The starting design is an antibody Fv directed at a DUF3006 domain-containing protein from Bacillaceae. All structures and binding effects described here are computed, and none has been measured.

Target sequence: MKSDKYTIDRFEGNLVVLLLREDESIEKVIPEEQLGSSYREGDILEISFDEYGGVKRADYLKDETETAREKARNLLNKLKDK

Starting design: VH: QVQLQESGPGLVKPSETLSLTCTVSGGSISEILVRWGWIRQPPGKGLEWIGSITYSGSTSYNPSLKSRVTISVDTSKNQFSLKMNSMTAADTAVYYCARFGLLLIDEVFFLYVRVIDYWGQGTLVTVSS VL: QSALTQPPSVSGAPGQRVAISCTGSSANLGGGSSVHWYQQLPRTAPKLLIYGNNKRASGVPDRFSGSQSGTSASLVITGLQPEDEADYFCQSRDSILKLRVFGTGTKVTVL

Backbone model:
Amino acid sequence: MKSDKYTIDRFEGNLVVLLLREDESIEKVIPEEQLGSSYREGDILEISFDEYGGVKRADYLKDETETAREKARNLLNKLKDK
Amino acid sequence: QVQLQESGPGLVKPSETLSLTCTVSGGSISEILVRWGWIRQPPGKGLEWIGSITYSGSTSYNPSLKSRVTISVDTSKNQFSLKMNSMTAADTAVYYCARFGLLLIDEVFFLYVRVIDYWGQGTLVTVSS
Amino acid sequence: QSALTQPPSVSGAPGQRVAISCTGSSANLGGGSSVHWYQQLPRTAPKLLIYGNNKRASGVPDRFSGSQSGTSASLVITGLQPEDEADYFCQSRDSILKLRVFGTGTKVTVL
Repeated sequence: MKSDKYTIDRFEGNLVVLLLREDESIEKVIPEEQLGSSYREGDILEISFDEYGGVKRADYLKDETETAREKARNLLNKLKDK
Repeated sequence: QVQLQESGPGLVKPSETLSLTCTVSGGSISEILVRWGWIRQPPGKGLEWIGSITYSGSTSYNPSLKSRVTISVDTSKNQFSLKMNSMTAADTAVYYCARFGLLLIDEVFFLYVRVIDYWGQGTLVTVSS
Repeated sequence: QSALTQPPSVSGAPGQRVAISCTGSSANLGGGSSVHWYQQLPRTAPKLLIYGNNKRASGVPDRFSGSQSGTSASLVITGLQPEDEADYFCQSRDSILKLRVFGTGTKVTVL
């Protein structure tokens, strides 16, 4: 299966909601346990899936995550100045 | 079948706070993977998304309104609410509460889109002295 | 607020075909964001009509169809009926502003 980049949007019960990085209007839902590690909202991962939809590999993208969080902080600061 | 009903005052004075409640029936506000939120429509104009909340309290707001909007949920009453501070005449609109649900678009990769699948009747809120 | 551009109105006779354009930017439609369409009958709340660019919501007749390409999307109504007289709004996600944006709305008139 093809790998794609996802942002962790939120956790609900034992599920995690992922947003497709190339189009965040697309959502994917998987069991949290399939990620194999503890992650938090806003983390960006590169994930590949097997033919049954299970997570085959998940890689944390540190630089992309840090860049995205800085952009979000800057946007919030602009809104607060208003 | 899920039904949504807005309640609250139809008239608000300038600079005061709007407070609206949406009562959910025919389903549970605690449904996972669902968001509950608000959309408004000035008379004769288009639609503007205000924001949404999950039953556990996770919120998302329109950035242009975020500084004066609070959305909250009361799971014990099966209700969620909108508070909007500092109302002006420009805020006069029909306010809709809404359910944002997921619909499958790709069965191979199990991909979904989030849509507004249930709307309340709408309640007109007029901001006038 | 950012909006998707739609013609203010379109009209057609019963049985005719009408098309409603929805034009955005590279931040929303040009970025491949899925487009949804809502129908608002007079003095009622909107209802979901088309989702994921081209999929019909439950109960929507097959005379309604949608498509998306580049920075544009289109809703097509074939076999126009008097009950199709309504306002139609497209909706997508703006990837820069991180918010749900609606089109400016199109009134369909059945002649």

Numbering runs sequentially along each chain. Binder residues carry a VH or VL label, and all others belong to the target.

CDR-H3 lies along a target strand. VH Y112 pairs backbone to backbone with E27, VH F109 hydrogen bonds to K28, and VH L111 rests against I26 and K28. VH R114 forms a salt bridge with E27 but, like VH R35, sits near the positively charged R10. VH L33 leans on V29 and makes a backbone hydrogen bond with E12. The light chain faces an acidic target loop, where VL S34 hydrogen bonds to S25, and VL R93 and VL K98 form salt bridges with E24.

This design is the first template. Each variant is made from the template, meaning the best design so far, and compared with it.

VL S33→R/VL S34→T is predicted to stabilize the complex. In CDR-L1, VL S34 offered a backbone hydrogen bond to S25, whereas threonine bonds to both D23 and S25. The arginine only grazes D23, much as serine did, although its charge suits an acidic loop. The new hydrogen bonds are a plausible cause, but the mutations are not tested separately. Both enter the template.

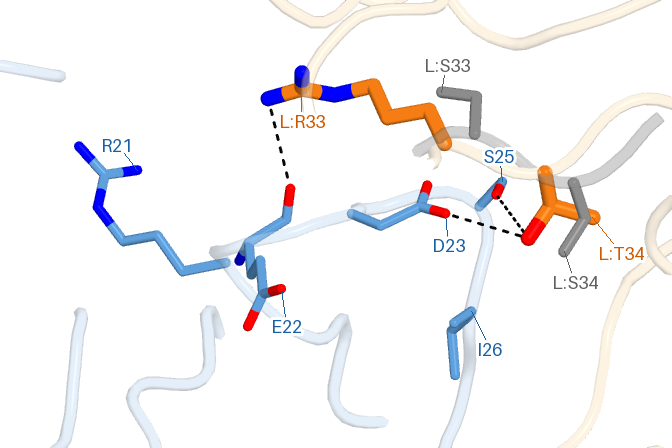
VL S33→R/VL S34→T beside target R21, E22, D23, S25 and I26, with old side chains gray, new ones orange and target residues blue. Throughout, dashed lines are the polar contacts of just the one model drawn; the discussion ignores those that don't recur across predictions.

With VH L33→G/VH Y112→V, predicted binding is much weaker, and the Fv has no reliable placement. The leucine covered L15 and V29, and the tyrosine's backbone paired with E27. Glycine removes a hydrophobic side chain and valine removes an aromatic ring, so either could be responsible. The template stays.

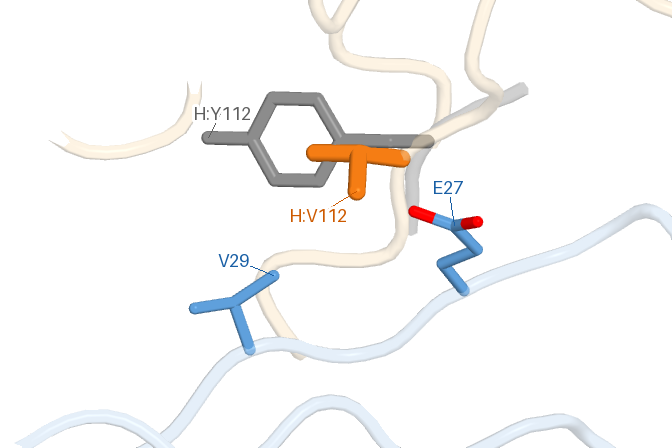
VH Y112→V with target E27 and V29.

VH T54→S/VL G32→S is predicted to be very harmful. In CDR-H2, VH T54 brushed R10 and E12, while serine keeps no consistent contact. VL S32 hydrogen bonds to E22, where glycine merely approached D23. Elsewhere, some contacts form, but VH P63 leaves L79 and VH R114 stops pressing against E27. The interface seems to shift unfavorably despite the new bond, and neither mutation is kept.

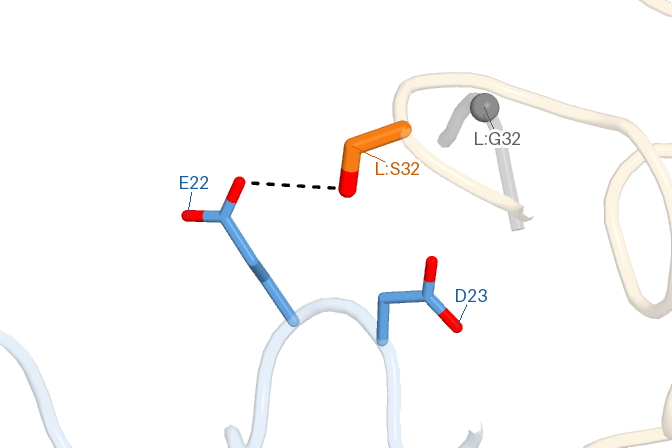
VL G32→S with target E22 and D23.

VH L111→I/VL S95→N is expected to be a far weaker binder. VH L111 spanned I26 and K28, but isoleucine, which branches closer to the backbone, reaches only I26. VH I105 also loses its hold on I26. In CDR-L3, asparagine turns a faint contact with E24 into packing and a hydrogen bond to that residue's backbone. Poorer coverage of the strand may outweigh this gain, though the asparagine could also be at fault. The pair is dropped.

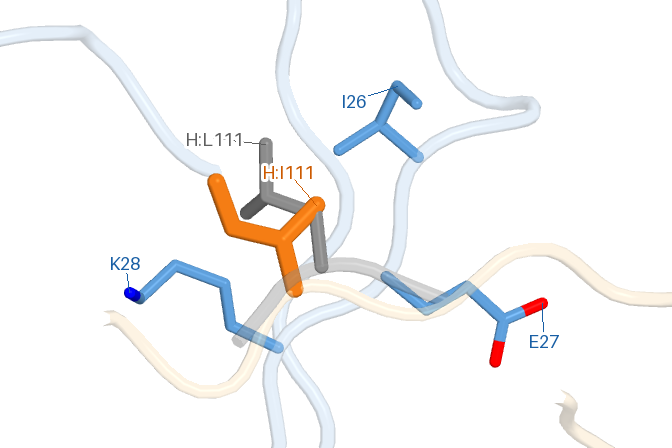
VH L111→I with target I26, E27 and K28.

VH L33→I/VH Y112→D is predicted to destabilize the complex greatly, leaving its geometry uncertain. Isoleucine may fit L15 and V29 less well than leucine, and aspartate puts a negative charge at a position paired with the acidic E27. Neither explanation is isolated, and the template is unchanged.

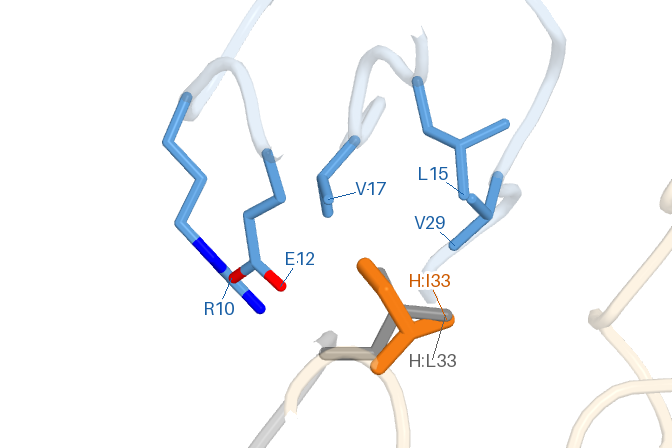
VH L33→I with target R10, E12, L15, V17 and V29.

For VL R93→I/VL S95→Y, predicted binding is far weaker, and no dependable binding mode emerges. VL R93 lay against E24 and S25 and formed a salt bridge with E24, a bond isoleucine cannot make. Tyrosine adds bulk where serine only just reached E24. Lost charge pairing, crowding or both could explain the result, and the variant is set aside.

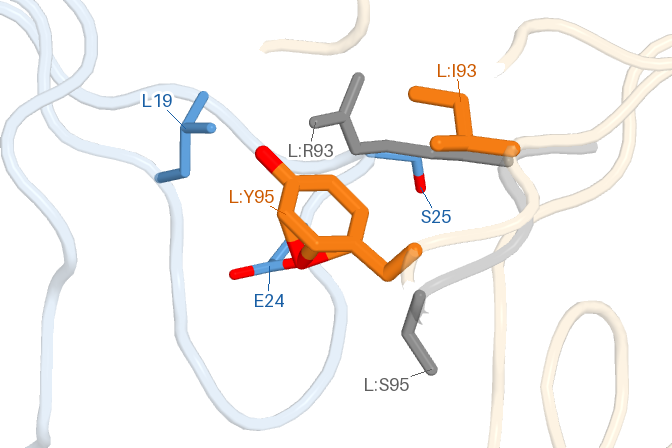
VL R93→I/VL S95→Y with target L19, E24 and S25.

VL T34→Y is predicted to be very harmful on its own. Threonine held its hydroxyl near the backbone, within reach of D23 and S25. With tyrosine, the Fv finds no convincing position, probably because the ring is too large and carries its hydroxyl too far out. Threonine stays.

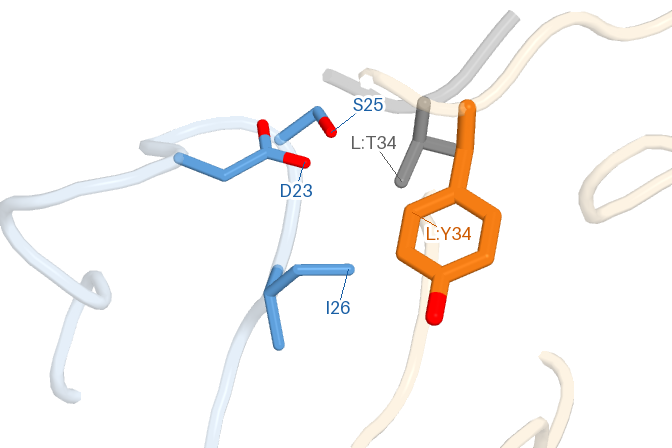
VL T34→Y with target D23, S25 and I26.

VH Y55→D is expected to be a much weaker binder. This CDR-H2 tyrosine only skimmed E12, yet its replacement leaves the placement of the Fv unresolved. So light a contact hardly explains the loss. Aspartate may repel E12, or the ring may support the binder's own loops. The template keeps tyrosine.

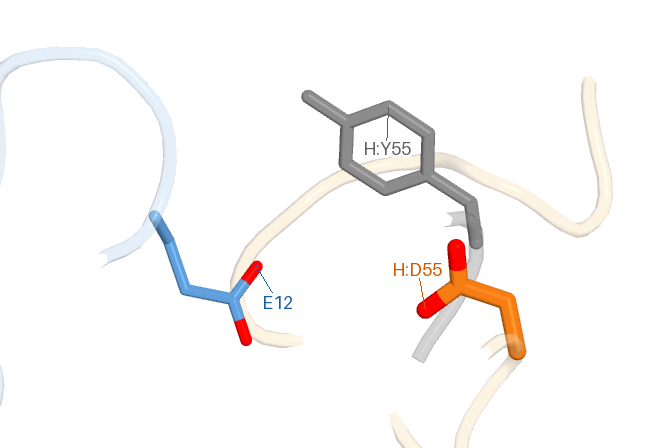
VH Y55→D with target E12.

VH V113→T/VL I96→L is predicted to be helpful. VH V113 sat loosely beside S25 and I26. Threonine has nearly the same shape but adds a hydroxyl, which hydrogen bonds to the backbone of S25. VL L96 remains at the fringe of the helical L75, as isoleucine was. The new bond is the likelier source of the gain, although that is an inference. Both mutations are carried forward.

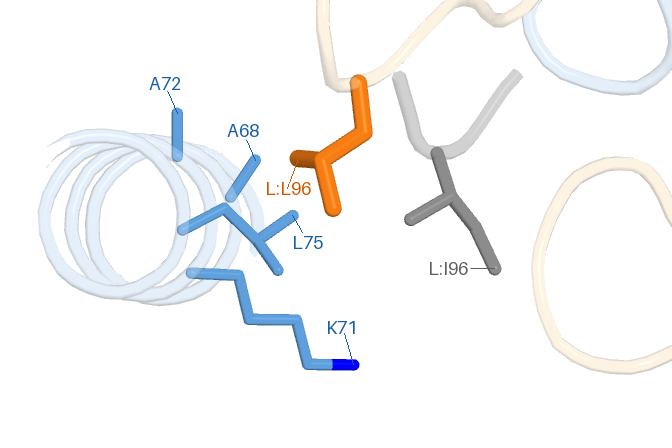
VL I96→L with target A68, K71, A72 and L75.

With VH R114→T, predicted binding is stronger. Arginine formed a salt bridge with E27 but brought a positive charge near R10. Threonine removes that likely repulsion and hydrogen bonds to E27 through both backbone and side chain. The exchange appears worthwhile even though VH T54, VH Y55 and VH L102 lose packing against R10, E12 and E27, respectively. This variant becomes the template.

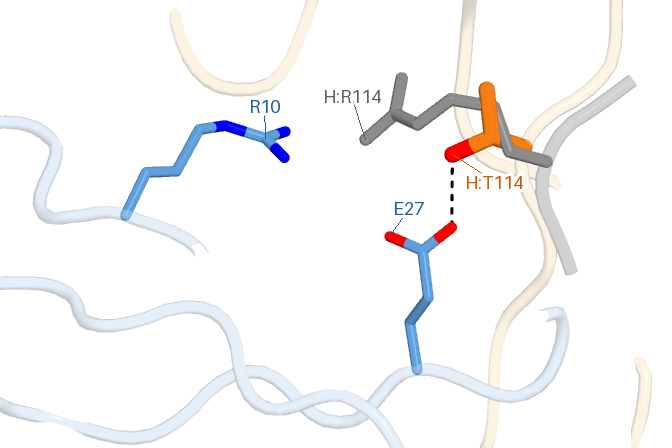
VH R114→T with target R10 and E27.

VH R35→P/VL T34→W is predicted to destabilize the complex severely, and no trustworthy arrangement is found. Proline removes another positive charge near R10, but it also lacks a backbone NH and may distort CDR-H1. Tryptophan replaces the threonine that fitted D23 and S25, and probably crowds that site as tyrosine seemed to. The pair cannot show whether removing the charge alone would help, and it is discarded.

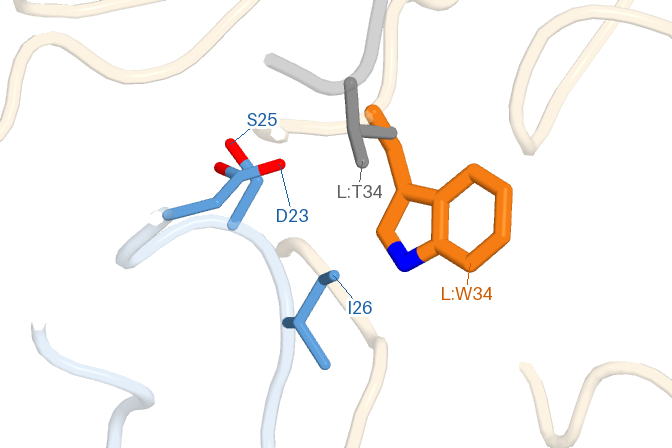
VL T34→W with target D23, S25 and I26, the variant laid onto the earlier design's pose.

VH Y112→H is expected to be a far weaker binder. The backbone pairing with E27 survives, so the contacts do not explain the drop. Since the earlier valine and aspartate variants also fared badly, albeit with accompanying mutations, the tyrosine side chain may help shape CDR-H3. It is retained.

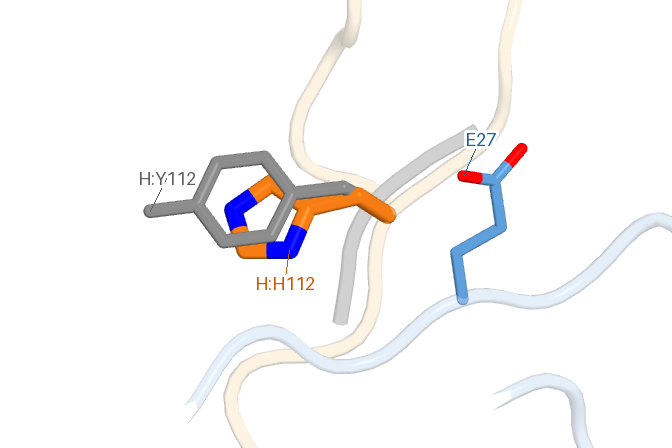
VH Y112→H with target E27.

VH T114→S is predicted to be very harmful. Serine keeps a hydroxyl but loses the hydrogen bonds to E27, making only glancing contact with it and S25. Threonine's methyl group probably helps orient the residue for bonding. Serine is also uncharged, so avoiding repulsion from R10 is evidently not sufficient. Threonine remains.

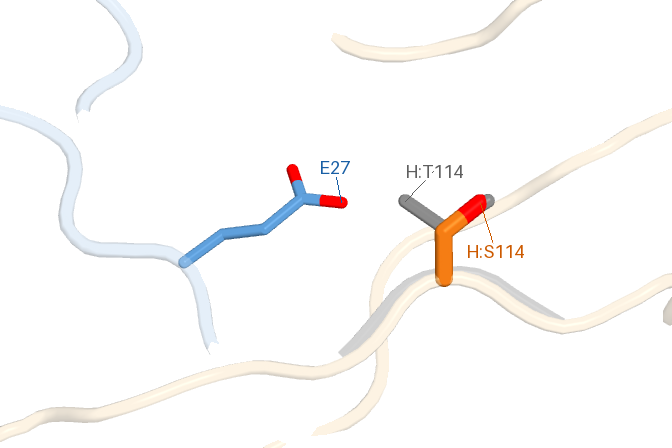
VH T114→S with target E27.

For VH I105→F, predicted binding is weaker. In the template, this CDR-H3 isoleucine only brushes I26. Phenylalanine presses against it, and VH Y112 gains packing with E27. These added contacts do not account for the outcome, though the larger ring might strain the loop. The mutation is not adopted.

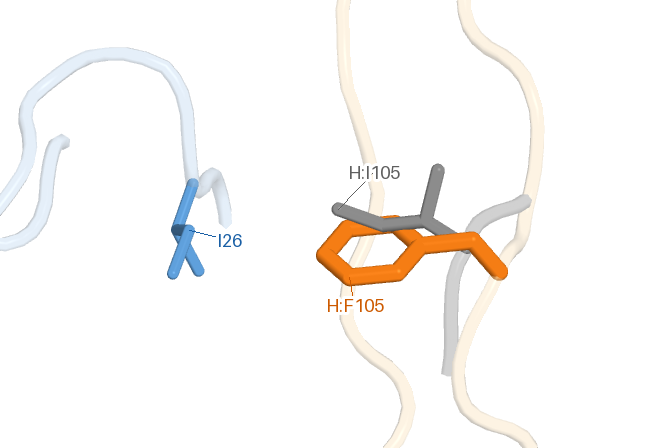
VH I105→F with target I26.

VL G32→S/VL L97→I is predicted to be harmless, leaving binding about the same. Serine hydrogen bonds to D23 and S25, where glycine only grazed D23, and isoleucine extends the contact with L75 to L76. VL R93 gains a salt bridge with D9 but stops resting against E24, and VL K98 loses its bridge to E24. Gains and losses may cancel, and the template stands.

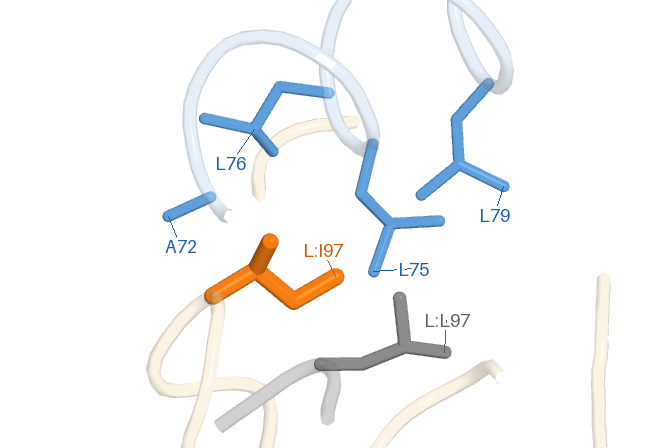
VL L97→I with target A72, L75, L76 and L79.

The best design overall carries VH V113→T/VH R114→T/VL S33→R/VL S34→T/VL I96→L. It is expected to be a much stronger binder than the starting design, and its interface is modelled with confidence.

Final design: VH: QVQLQESGPGLVKPSETLSLTCTVSGGSISEILVRWGWIRQPPGKGLEWIGSITYSGSTSYNPSLKSRVTISVDTSKNQFSLKMNSMTAADTAVYYCARFGLLLIDEVFFLYTTVIDYWGQGTLVTVSS VL: QSALTQPPSVSGAPGQRVAISCTGSSANLGGGRTVHWYQQLPRTAPKLLIYGNNKRASGVPDRFSGSQSGTSASLVITGLQPEDEADYFCQSRDSLLKLRVFGTGTKVTVL

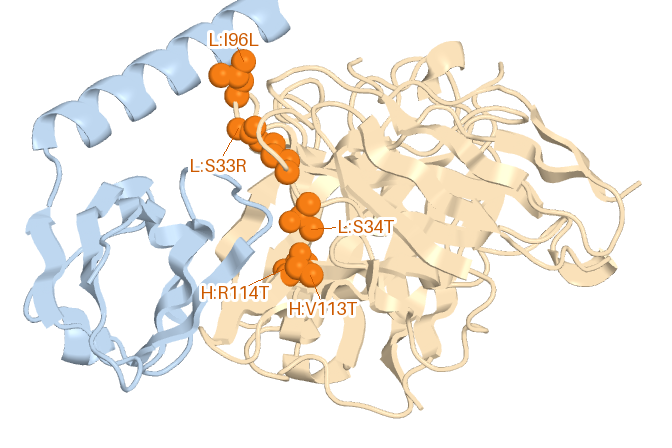
The whole final complex, with the target pale blue, the binder pale orange and the side chains that differ from the start as orange spheres.

Against this target, the predictions favor a binder that follows the stretch from D23 to K28 with well-placed hydrogen bonds. Threonine suits VL 34 beside D23 and S25, VH 113 beside the S25 backbone, and VH 114 beside E27. Tyrosine is preferred at VH 112, in the strand pairing, and at VH 55, near E12. Evidence from paired mutations also supports leucine at VH 33 over V29, leucine at VH 111 across I26 and K28, and a positive VL 93 near E24, which VL K98 also engages.

The predictions argue against large rings at VL 34 or VH 105, serine or arginine at VH 114, and acidic side chains facing E12 or E27. Extra contacts alone do not ensure stronger predicted binding, and even a change as small as one methyl group can matter greatly.